Client: How does a small helical binder grip a surface where exposed aromatic rings and aliphatic side chains lie among carboxylates and bare loop backbone? The target is a bacterial cysteine-rich CPCC domain-containing protein.

Target sequence: MHDIPCPCCGFLTLEGEYGSYAICPVCDWEDDPVQLANPASAGGANSRSLAEAQSAAMARYPASVEVAGGYGRSSGWRPLSSAELEAANARRAVKHWYATAIVLEPEAYWRVNENGASSEPAA

Starting minibinder, 79 residues: SLRDKALSPAARHEVGARAREQAIELTRRYVDGEVRFEDFSDDEVEVLEFVFYGYPGALAKVFSVAELERLHDDLERYQ

Folding the sequences together gives this model.
């Protein structure tokens, strides 16, 4: 079992796979895998969308902050880019959440360009 | 609503976990044809709505898109 970054704040506060609905002790994000897959969508386990929550978290913990609440921050995590936010907004207008993929740890948006090389699944 | 009351984080997590287990079982009975949607009580529909809209990943991990489309259609008509 290894620590994985909270999608909202990047601190290594979650364990195993995404979709546990565990609550991040740093930023209070509840691990909703549908909101990870649909980051412009509000109203799942979190009243804010991931995009909105990330904006607040990055204001409180700018990228230079490497530790919060005793948790290290993943160097591989980043907030959504402008292009990713644009694409998420477009998807939100077209599909209902159950028709979209559920994001699990190797498929999180910040890992797409890494070809899945930076962590061992299930190791 | 119940989820908006001054429940502690641990209590909210426990309520959510029990609701997710219940919604999975209700959805299974519905999908398997053991019950029709109109046979659910108002309380059962409330649990289904709470989880469908508040914990969508819990159902999506267990049931297919087609099954969830069917449930969604019934939840929309109920309202």
């Amino acid at each position: 079992m290894h620590d994985i970054p909270c999608p909202c704040c990047g601190f290594l506060t979650l364990e195993g796979e995404y979709g546990s609905y565990a609550i991040c002790p740093v930023c209070d994000w509840e691990d909703d895998p549908v909101q990870l897959a649909n980051p412009a969508s509000a109203g799942g386990a979190n009243s804010r969308s991931l995009a909105e929550a990330q904006s607040a978290a990055m204001a409180r913990y700018p990228a230079s902050v490497e530790v919060a609440g005793g948790y290290g921050r993943s160097s591989g995590w980043r907030p959504l880019s402008s292009a990713e936010l644009e694409a998420a907004n477009a998807r939100r207008a077209v599909k209902h959440w159950y028709a979209t993929a559920i994001v699990l740890e190797p498929e999180a948006y910040w890992r797409v360009n890494e070809n899945g090389a930076s962590s061992e699944p299930a190791a | 609503s119940l989820r908006d009351k001054a429940l502690s984080p641990a209590a909210r997590h426990e309520v959510g976990a029990r609701a997710r287990e219940q919604a999975i079982e209700l959805t299974r009975r519905y999908v398997d044809g053991e019950v029709r949607f109109e046979d659910f009580s108002d309380d059962e529909v409330e649990v289904l709505e709470f989880v469908f809209y508040g914990y969508p990943g819990a159902l999506a991990k267990v049931f297919s898109v087609a099954e969830l489309e069917r449930l969604h259609d019934d939840l929309e008509r109920y309202q």

Consultant: It has to cover the greasy parts while giving partners to any polar groups it takes out of water. However plausible, the structures and binding effects discussed here are computed, not measured.

Client: The binder's loop residue Tyr55 rests against target Tyr21 and hydrogen-bonds to it through its backbone. Is the p.Tyr55His mutant a stronger binder?

Consultant: Yes, it is predicted to be stronger, and it becomes the current lead. His55 keeps both contacts, reaches target Ala45 and hydrogen-bonds to target Glu30. A smaller ring that can carry positive charge probably suits that acidic neighbour.

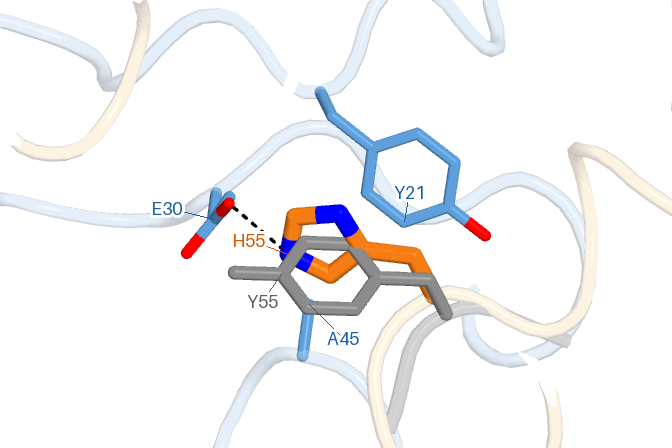
Replacement p.Tyr55His, with the old side chain gray, the new one orange, and target Tyr21, Glu30 and Ala45 blue. These views use one predicted model apiece and draw its polar contacts as dashes; some don't hold up in repeat predictions, and the text doesn't count them.

Client: Binder Ala58 in helix 3 grazes target Tyr21, and Glu69 in helix 4 lies against target Tyr98. Should p.Ala58Val with p.Glu69Phe be avoided?

Consultant: Yes, predicted binding drops. Val58 and Phe69 sit against those same tyrosines and helix 1 gains contacts, but His55 loses target Ala45 and binder His72 loses target His96. These mixed changes don't clearly explain the decline.

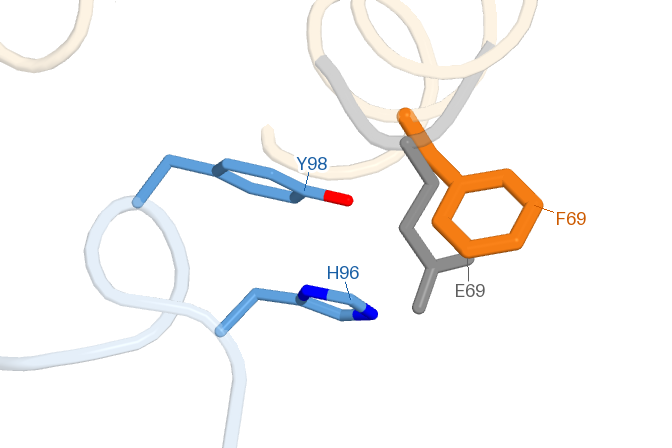
Replacement p.Glu69Phe beside target His96 and Tyr98.

Client: Binder His13 in helix 1 touches target Ala22. Phe52 in helix 2 contacts target Trp97 and Tyr98, its backbone hydrogen-bonding to the tryptophan. True or false: p.His13Arg with p.Phe52Tyr strengthens binding.

Consultant: False; modelled binding gets weaker. Neither new residue holds a steady contact, and binder Ala60, Val65 and Leu68 lose contacts with that aromatic pair. Either replacement could be responsible.

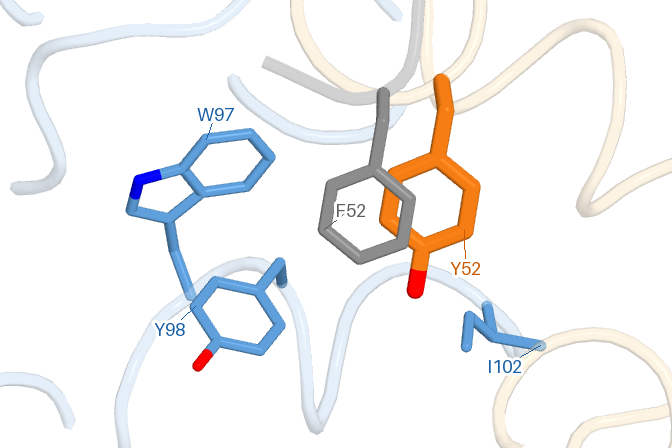
Replacement p.Phe52Tyr with target Trp97, Tyr98 and Ile102.

Client: Binder His55 hydrogen-bonds to target Glu30, while Glu69 touches target Tyr98. Which way does p.His55Glu with p.Glu69Tyr shift affinity?

Consultant: Downward; predicted affinity drops sharply, and no reliable bound arrangement emerges. Repulsion between Glu55 and target Glu30 is plausible, though the tyrosine may contribute.

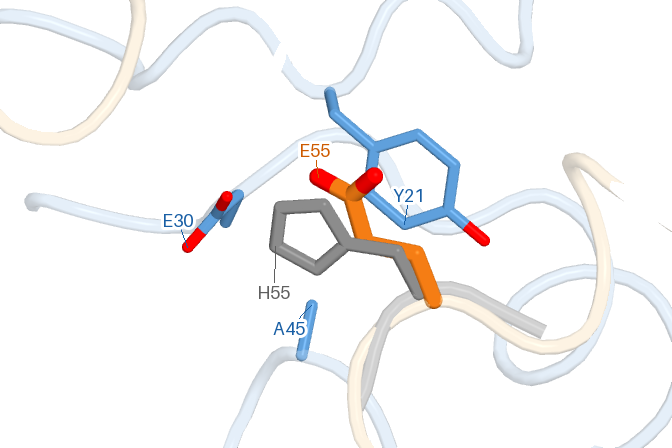
Replacement p.His55Glu, overlaid on the earlier design's pose, with target Tyr21, Glu30 and Ala45.

Client: Binder Phe52 leans on target Trp97 and Tyr98. Is p.Phe52Ile alone a stronger binder?

Consultant: No, it is computed to be weaker. Ile52 still touches target Trp97, but loses the hydrogen bond and the contact with target Tyr98. A shorter, branched side chain probably fits this patch less well than a phenyl ring.

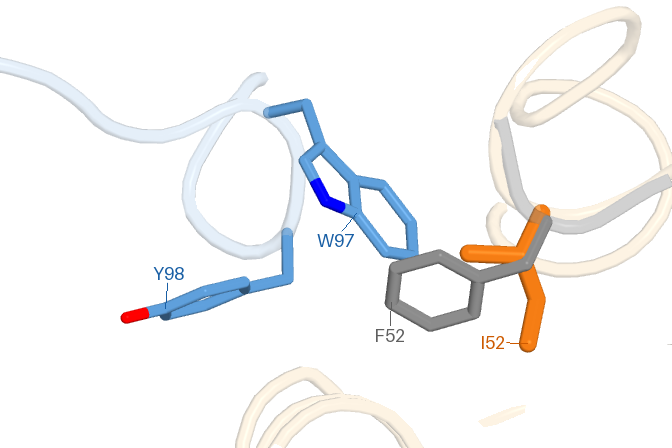
Replacement p.Phe52Ile beside target Trp97 and Tyr98.

Client: Binder Arg20 in helix 1 lies against target Tyr21. Should p.Arg20Ile be avoided in combination with p.Phe52Ile at the aromatic patch?

Consultant: Yes, predicted binding drops steeply, leaving no credible placement. This is worse than p.Phe52Ile alone, suggesting that Arg20 helps hold the interface.

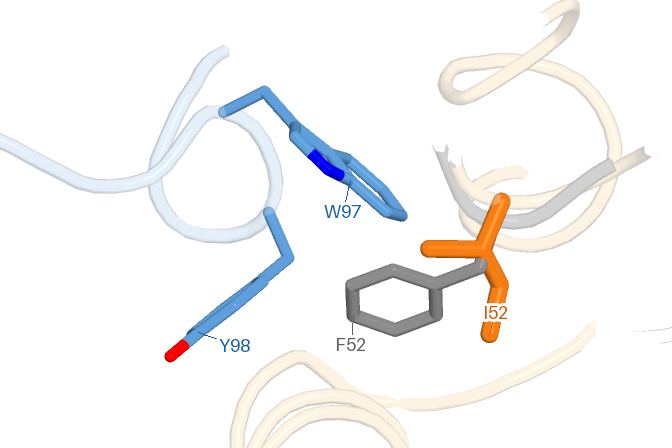
Replacement p.Phe52Ile, overlaid on the earlier design's pose, with target Trp97 and Tyr98.

Client: Binder Gly54 in helix 2 shares a backbone hydrogen bond with target Ala45, and Val65 in helix 4 touches target Tyr98. True or false: p.Gly54Gln with p.Val65Ile strengthens binding.

Consultant: False; predicted binding is essentially unchanged, so neither is kept. Both contacts persist, presumably because one needs only backbone and the other sees a similar side chain.

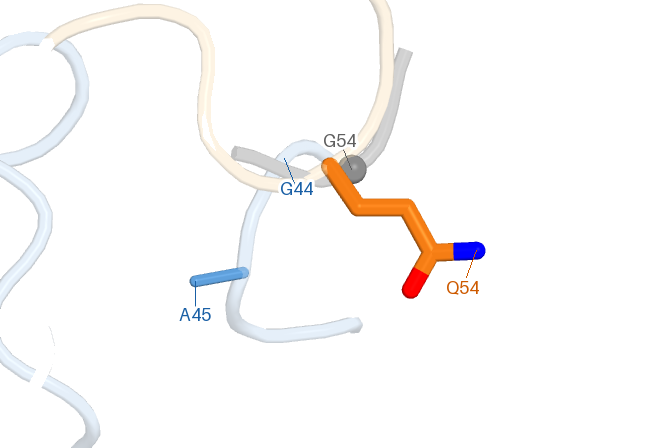
Replacement p.Gly54Gln near target Gly44 and Ala45.

Client: Binder Arg12 in helix 1 touches target Ile23. Predict the direction for p.Arg12Asn together with p.Phe52Ile at the aromatic patch.

Consultant: Downward; affinity is expected to fall a long way, with no dependable pose. Since p.Phe52Ile alone costs less, Arg12 probably contributes something that the shorter, neutral asparagine cannot.

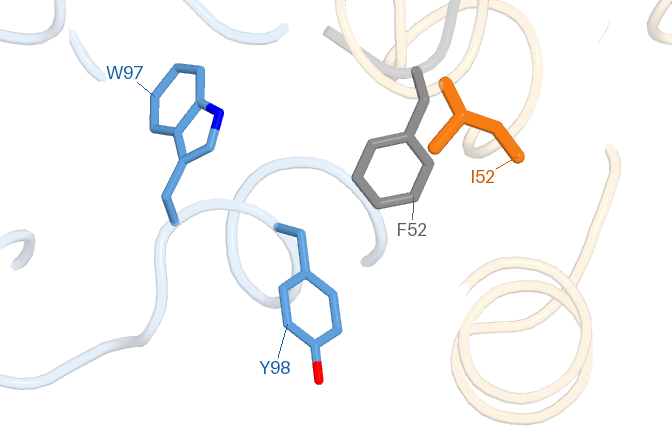
Replacement p.Phe52Ile with target Trp97 and Tyr98.

Client: Binder His55 contacts target Tyr21, Glu30 and Ala45, while Pro56, opening helix 3, touches target Val34 and Trp97. Is the mutant with p.His55Arg and p.Pro56Trp a stronger binder?

Consultant: Yes, stronger in the prediction, and it becomes the current lead. Arg55 forms a salt bridge with target Glu30, and Trp56 spreads over target Trp97 and Ile102. Binder Arg12 also pairs with target Asp28, although some contacts with the aromatic patch go. Charge pairing and a broader nonpolar surface may both help, but their shares cannot be separated here.

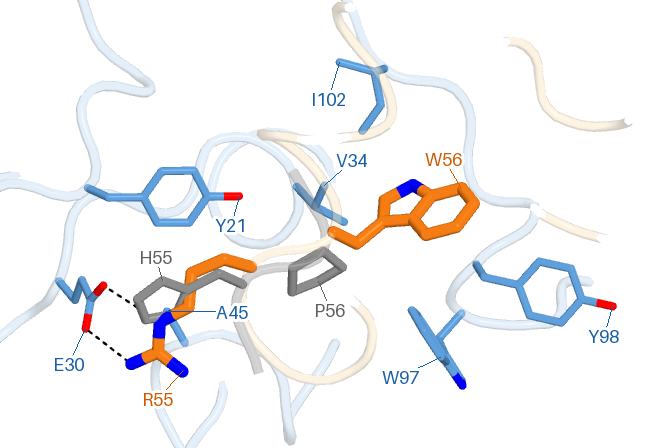
Replacements p.His55Arg and p.Pro56Trp among target Tyr21, Glu30, Val34, Trp97 and Ile102.

Client: Binder His13 touches target Ala22, and Gly57 in helix 3 makes a backbone hydrogen bond to target Tyr21. Should p.His13Gln with p.Gly57Ile be avoided?

Consultant: No, the pair boosts predicted binding, and both join the current lead. Gln13 adds packing and a hydrogen bond to the backbone at target Ile23. Ile57 keeps its backbone bond and nestles among target Tyr21, Pro33, Val34 and Ile102. It plausibly fills nonpolar space that glycine leaves empty, though neither replacement can take sole credit.

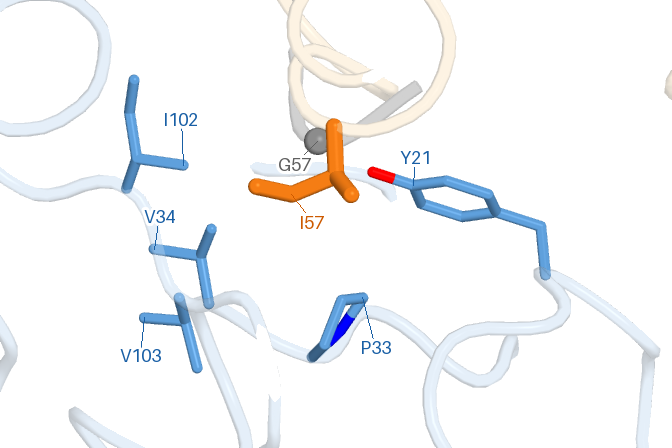
Replacement p.Gly57Ile among target Tyr21, Pro33, Val34, Ile102 and Val103.

Client: Binder Gln13 now contacts target Ala22 and Ile23, while Tyr53 in helix 2 only brushes target Gly43, Gly44 and Trp97. True or false: p.Gln13Gly with p.Tyr53His strengthens binding.

Consultant: False; computed binding gets weaker. Gly13 hardly reaches the target, His53 stays peripheral, and binder Gly54 and Arg55 lose backbone hydrogen bonds. Glycine removes the glutamine's bond and may also loosen the helix.

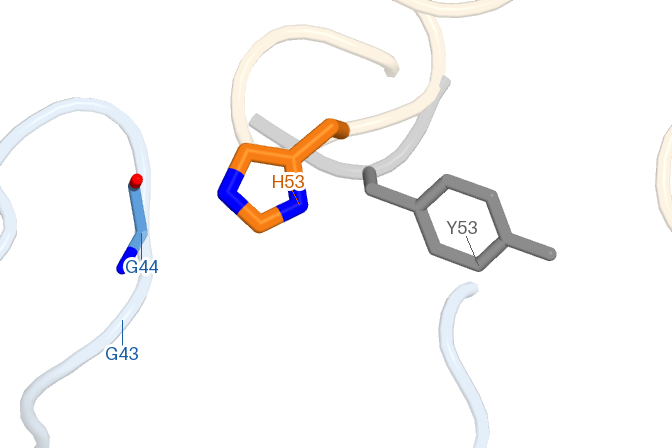
Replacement p.Tyr53His near target Gly43 and Gly44.

Client: Binder Pro9 in helix 1 sits against target Pro25, and Arg55 engages target Tyr21, Glu30 and Ala45. Which way does p.Pro9Met with p.Arg55Ser move affinity?

Consultant: Downward, by a wide predicted margin, with no trustworthy complex. Serine cannot form the salt bridge, a likely cause, although the methionine's effect is unknown.

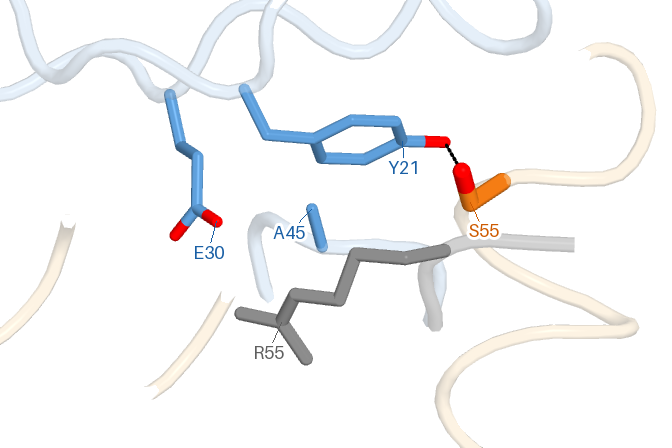
Replacement p.Arg55Ser with target Tyr21, Glu30 and Ala45.

Client: In the current lead, Phe52 touches target Tyr98 and Ala58 skims target Tyr21. Does p.Phe52Val with p.Ala58Leu give a stronger binder?

Consultant: No, a much weaker one is predicted. Val52 has no stable contact. Leu58 reaches target Tyr21, but the binder shifts, and its residues 55 to 57 all lose their backbone bonds to that tyrosine. Extra bulk at 58 may crowd the site while valine gives up the aromatic contact.

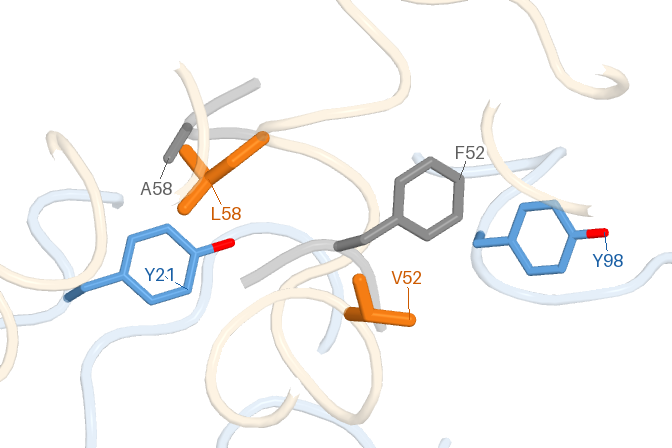
Replacements p.Phe52Val and p.Ala58Leu with target Tyr21 and Tyr98.

Client: Binder Tyr53 lies at the fringe of target Gly43, Gly44 and Trp97, and Ala60 in helix 3 touches target Ile102. Should p.Tyr53Ile with p.Ala60Ser be avoided?

Consultant: Yes, modelled binding drops. Ile53 just grazes target Gly43, Ser60 loses its partner, and two backbone bonds to target Tyr21 disappear. A hydroxyl may suit the nonpolar contact poorly, or branching at 53 may disturb the helix.

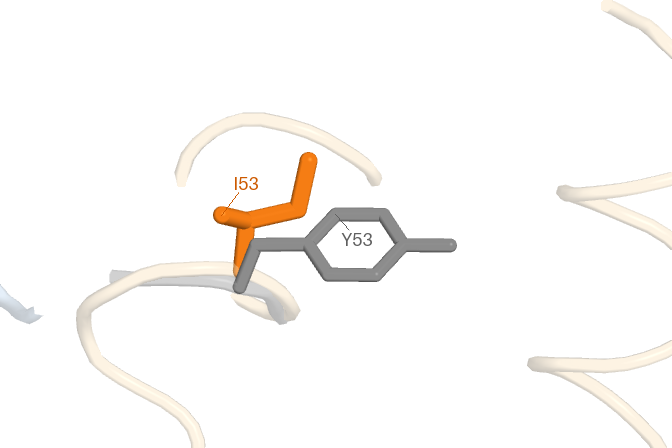
Replacement p.Tyr53Ile, with no target residue near enough to draw.

Client: Binder Gly54 bonds to the backbone of target Ala45, and Ala58 scarcely meets target Tyr21. True or false: p.Gly54Asn with p.Ala58Asp strengthens binding.

Consultant: False; predicted binding gets far weaker, with no convincing pose to inspect. Position 54 accepts glutamine in an earlier mutant, so I suspect the charged, larger Asp58, but that is only an inference.

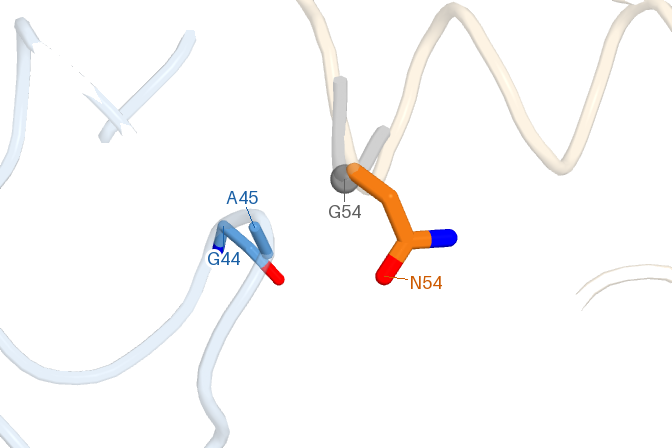
Replacement p.Gly54Asn near target Gly44 and Ala45.

Client: Binder Arg55 pairs with target Glu30, and Ile57 sits among target Tyr21, Pro33, Val34 and Ile102. Predict the direction for p.Arg55Glu with p.Ile57His.

Consultant: Downward; expected affinity plunges, and the binder's position becomes uncertain. The pair would set like charges together and put a polar ring in greasy surroundings, and either could hurt.

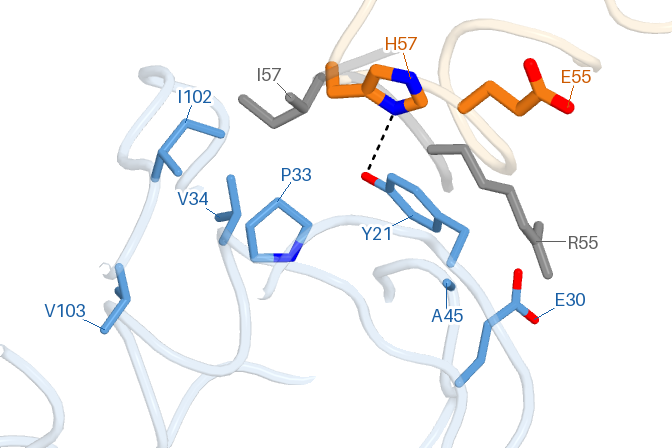
Replacements p.Arg55Glu and p.Ile57His among target Tyr21, Glu30, Pro33, Val34 and Ile102.

Client: Besides its salt bridge, binder Arg55 hydrogen-bonds to target Tyr21 and Ala45. Is p.Arg55Tyr, which restores the starting residue, a stronger binder?

Consultant: No, it is predicted to be far weaker. Tyr55 touches the same neighbours and even hydrogen-bonds to target Glu30, but the salt bridge and both former bonds go, along with contacts elsewhere. This single replacement shows that arginine matters here, and suggests a neutral donor cannot stand in for its charge and reach.

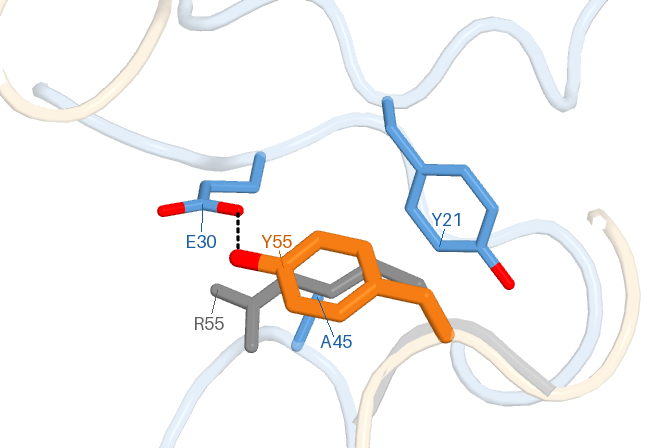
Replacement p.Arg55Tyr with target Tyr21, Glu30 and Ala45.

Client: Binder Gln13 bonds to the backbone of target Ile23, and Phe52 rests on target Tyr98. Should p.Gln13Arg with p.Phe52Leu be avoided?

Consultant: Yes, computed binding drops heavily. Arg13 makes only glancing contacts, Leu52 touches target Trp97 instead, and two backbone bonds to target Tyr21 are lost. Poorer fit at either position may unsettle the central loop.

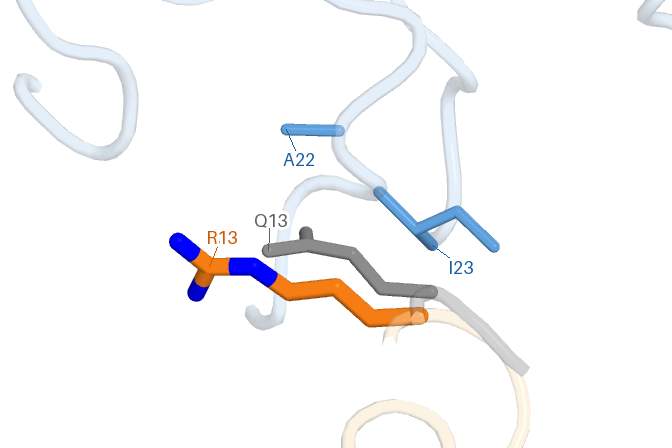
Replacement p.Gln13Arg beside target Ala22 and Ile23.

Client: Binder Arg12 touches target Ile23 and pairs with target Asp28, while Phe52 meets target Tyr98. True or false: p.Arg12Asp with p.Phe52Val strengthens binding.

Consultant: False; predicted binding gets much weaker, without a well-defined complex. Aspartate probably turns attraction into repulsion, while valine removes the ring.

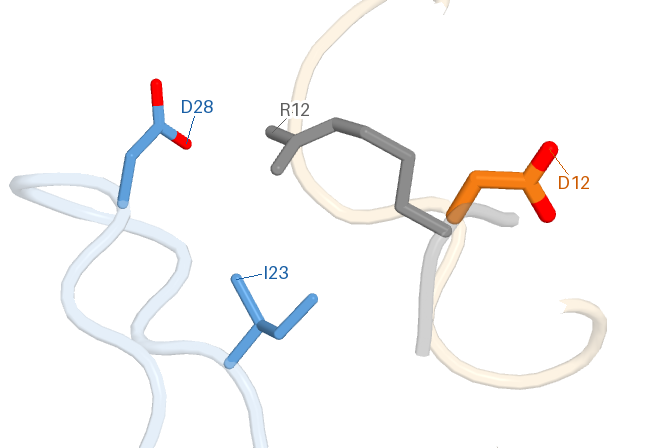
Replacement p.Arg12Asp, overlaid on the earlier design's pose, with target Ile23 and Asp28.

Client: Which design comes out best overall?

Consultant: The one carrying p.His13Gln, p.Tyr55Arg, p.Pro56Trp and p.Gly57Ile. It is predicted to bind far better than the start, with a confidently modelled interface.

Its sequence: SLRDKALSPAARQEVGARAREQAIELTRRYVDGEVRFEDFSDDEVEVLEFVFYGRWIALAKVFSVAELERLHDDLERYQ

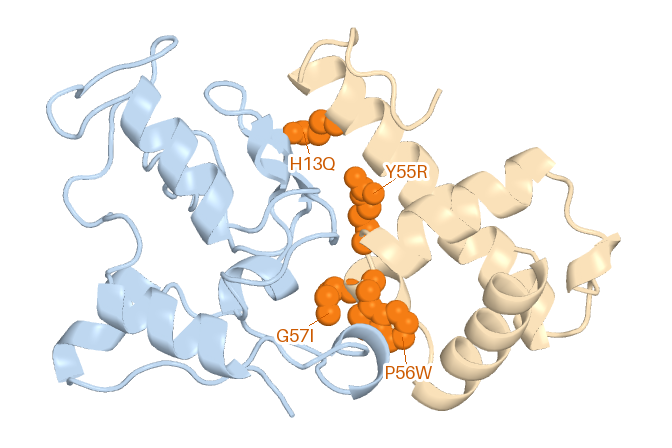
The whole final complex, with the target pale blue, the binder pale orange, and side chains that differ from the start as orange spheres.

Client: So what does this target want from a binder?

Consultant: The predictions favor a central segment, binder residues 55 to 57, whose backbone hydrogen-bonds to target Tyr21. Arginine at 55, facing target Glu30, and phenylalanine at 52, against target Tyr98, have support from single replacements. Tryptophan at 56 beside the aromatic patch, isoleucine at 57 among the nonpolar residues, and glutamine at 13 bonding to target backbone are also favored, though each arrives in a pair. Around them, keep binder Arg12 by target Asp28, Arg20 by target Tyr21, and small alanines at 58 and 60.

They disfavor acidic residues at binder positions 12 and 55, exchanging Phe52 for aliphatic residues, and enlarging position 58, although much of that evidence comes from double mutants. Above all, they favor added packing that leaves the salt bridges and backbone hydrogen bonds intact.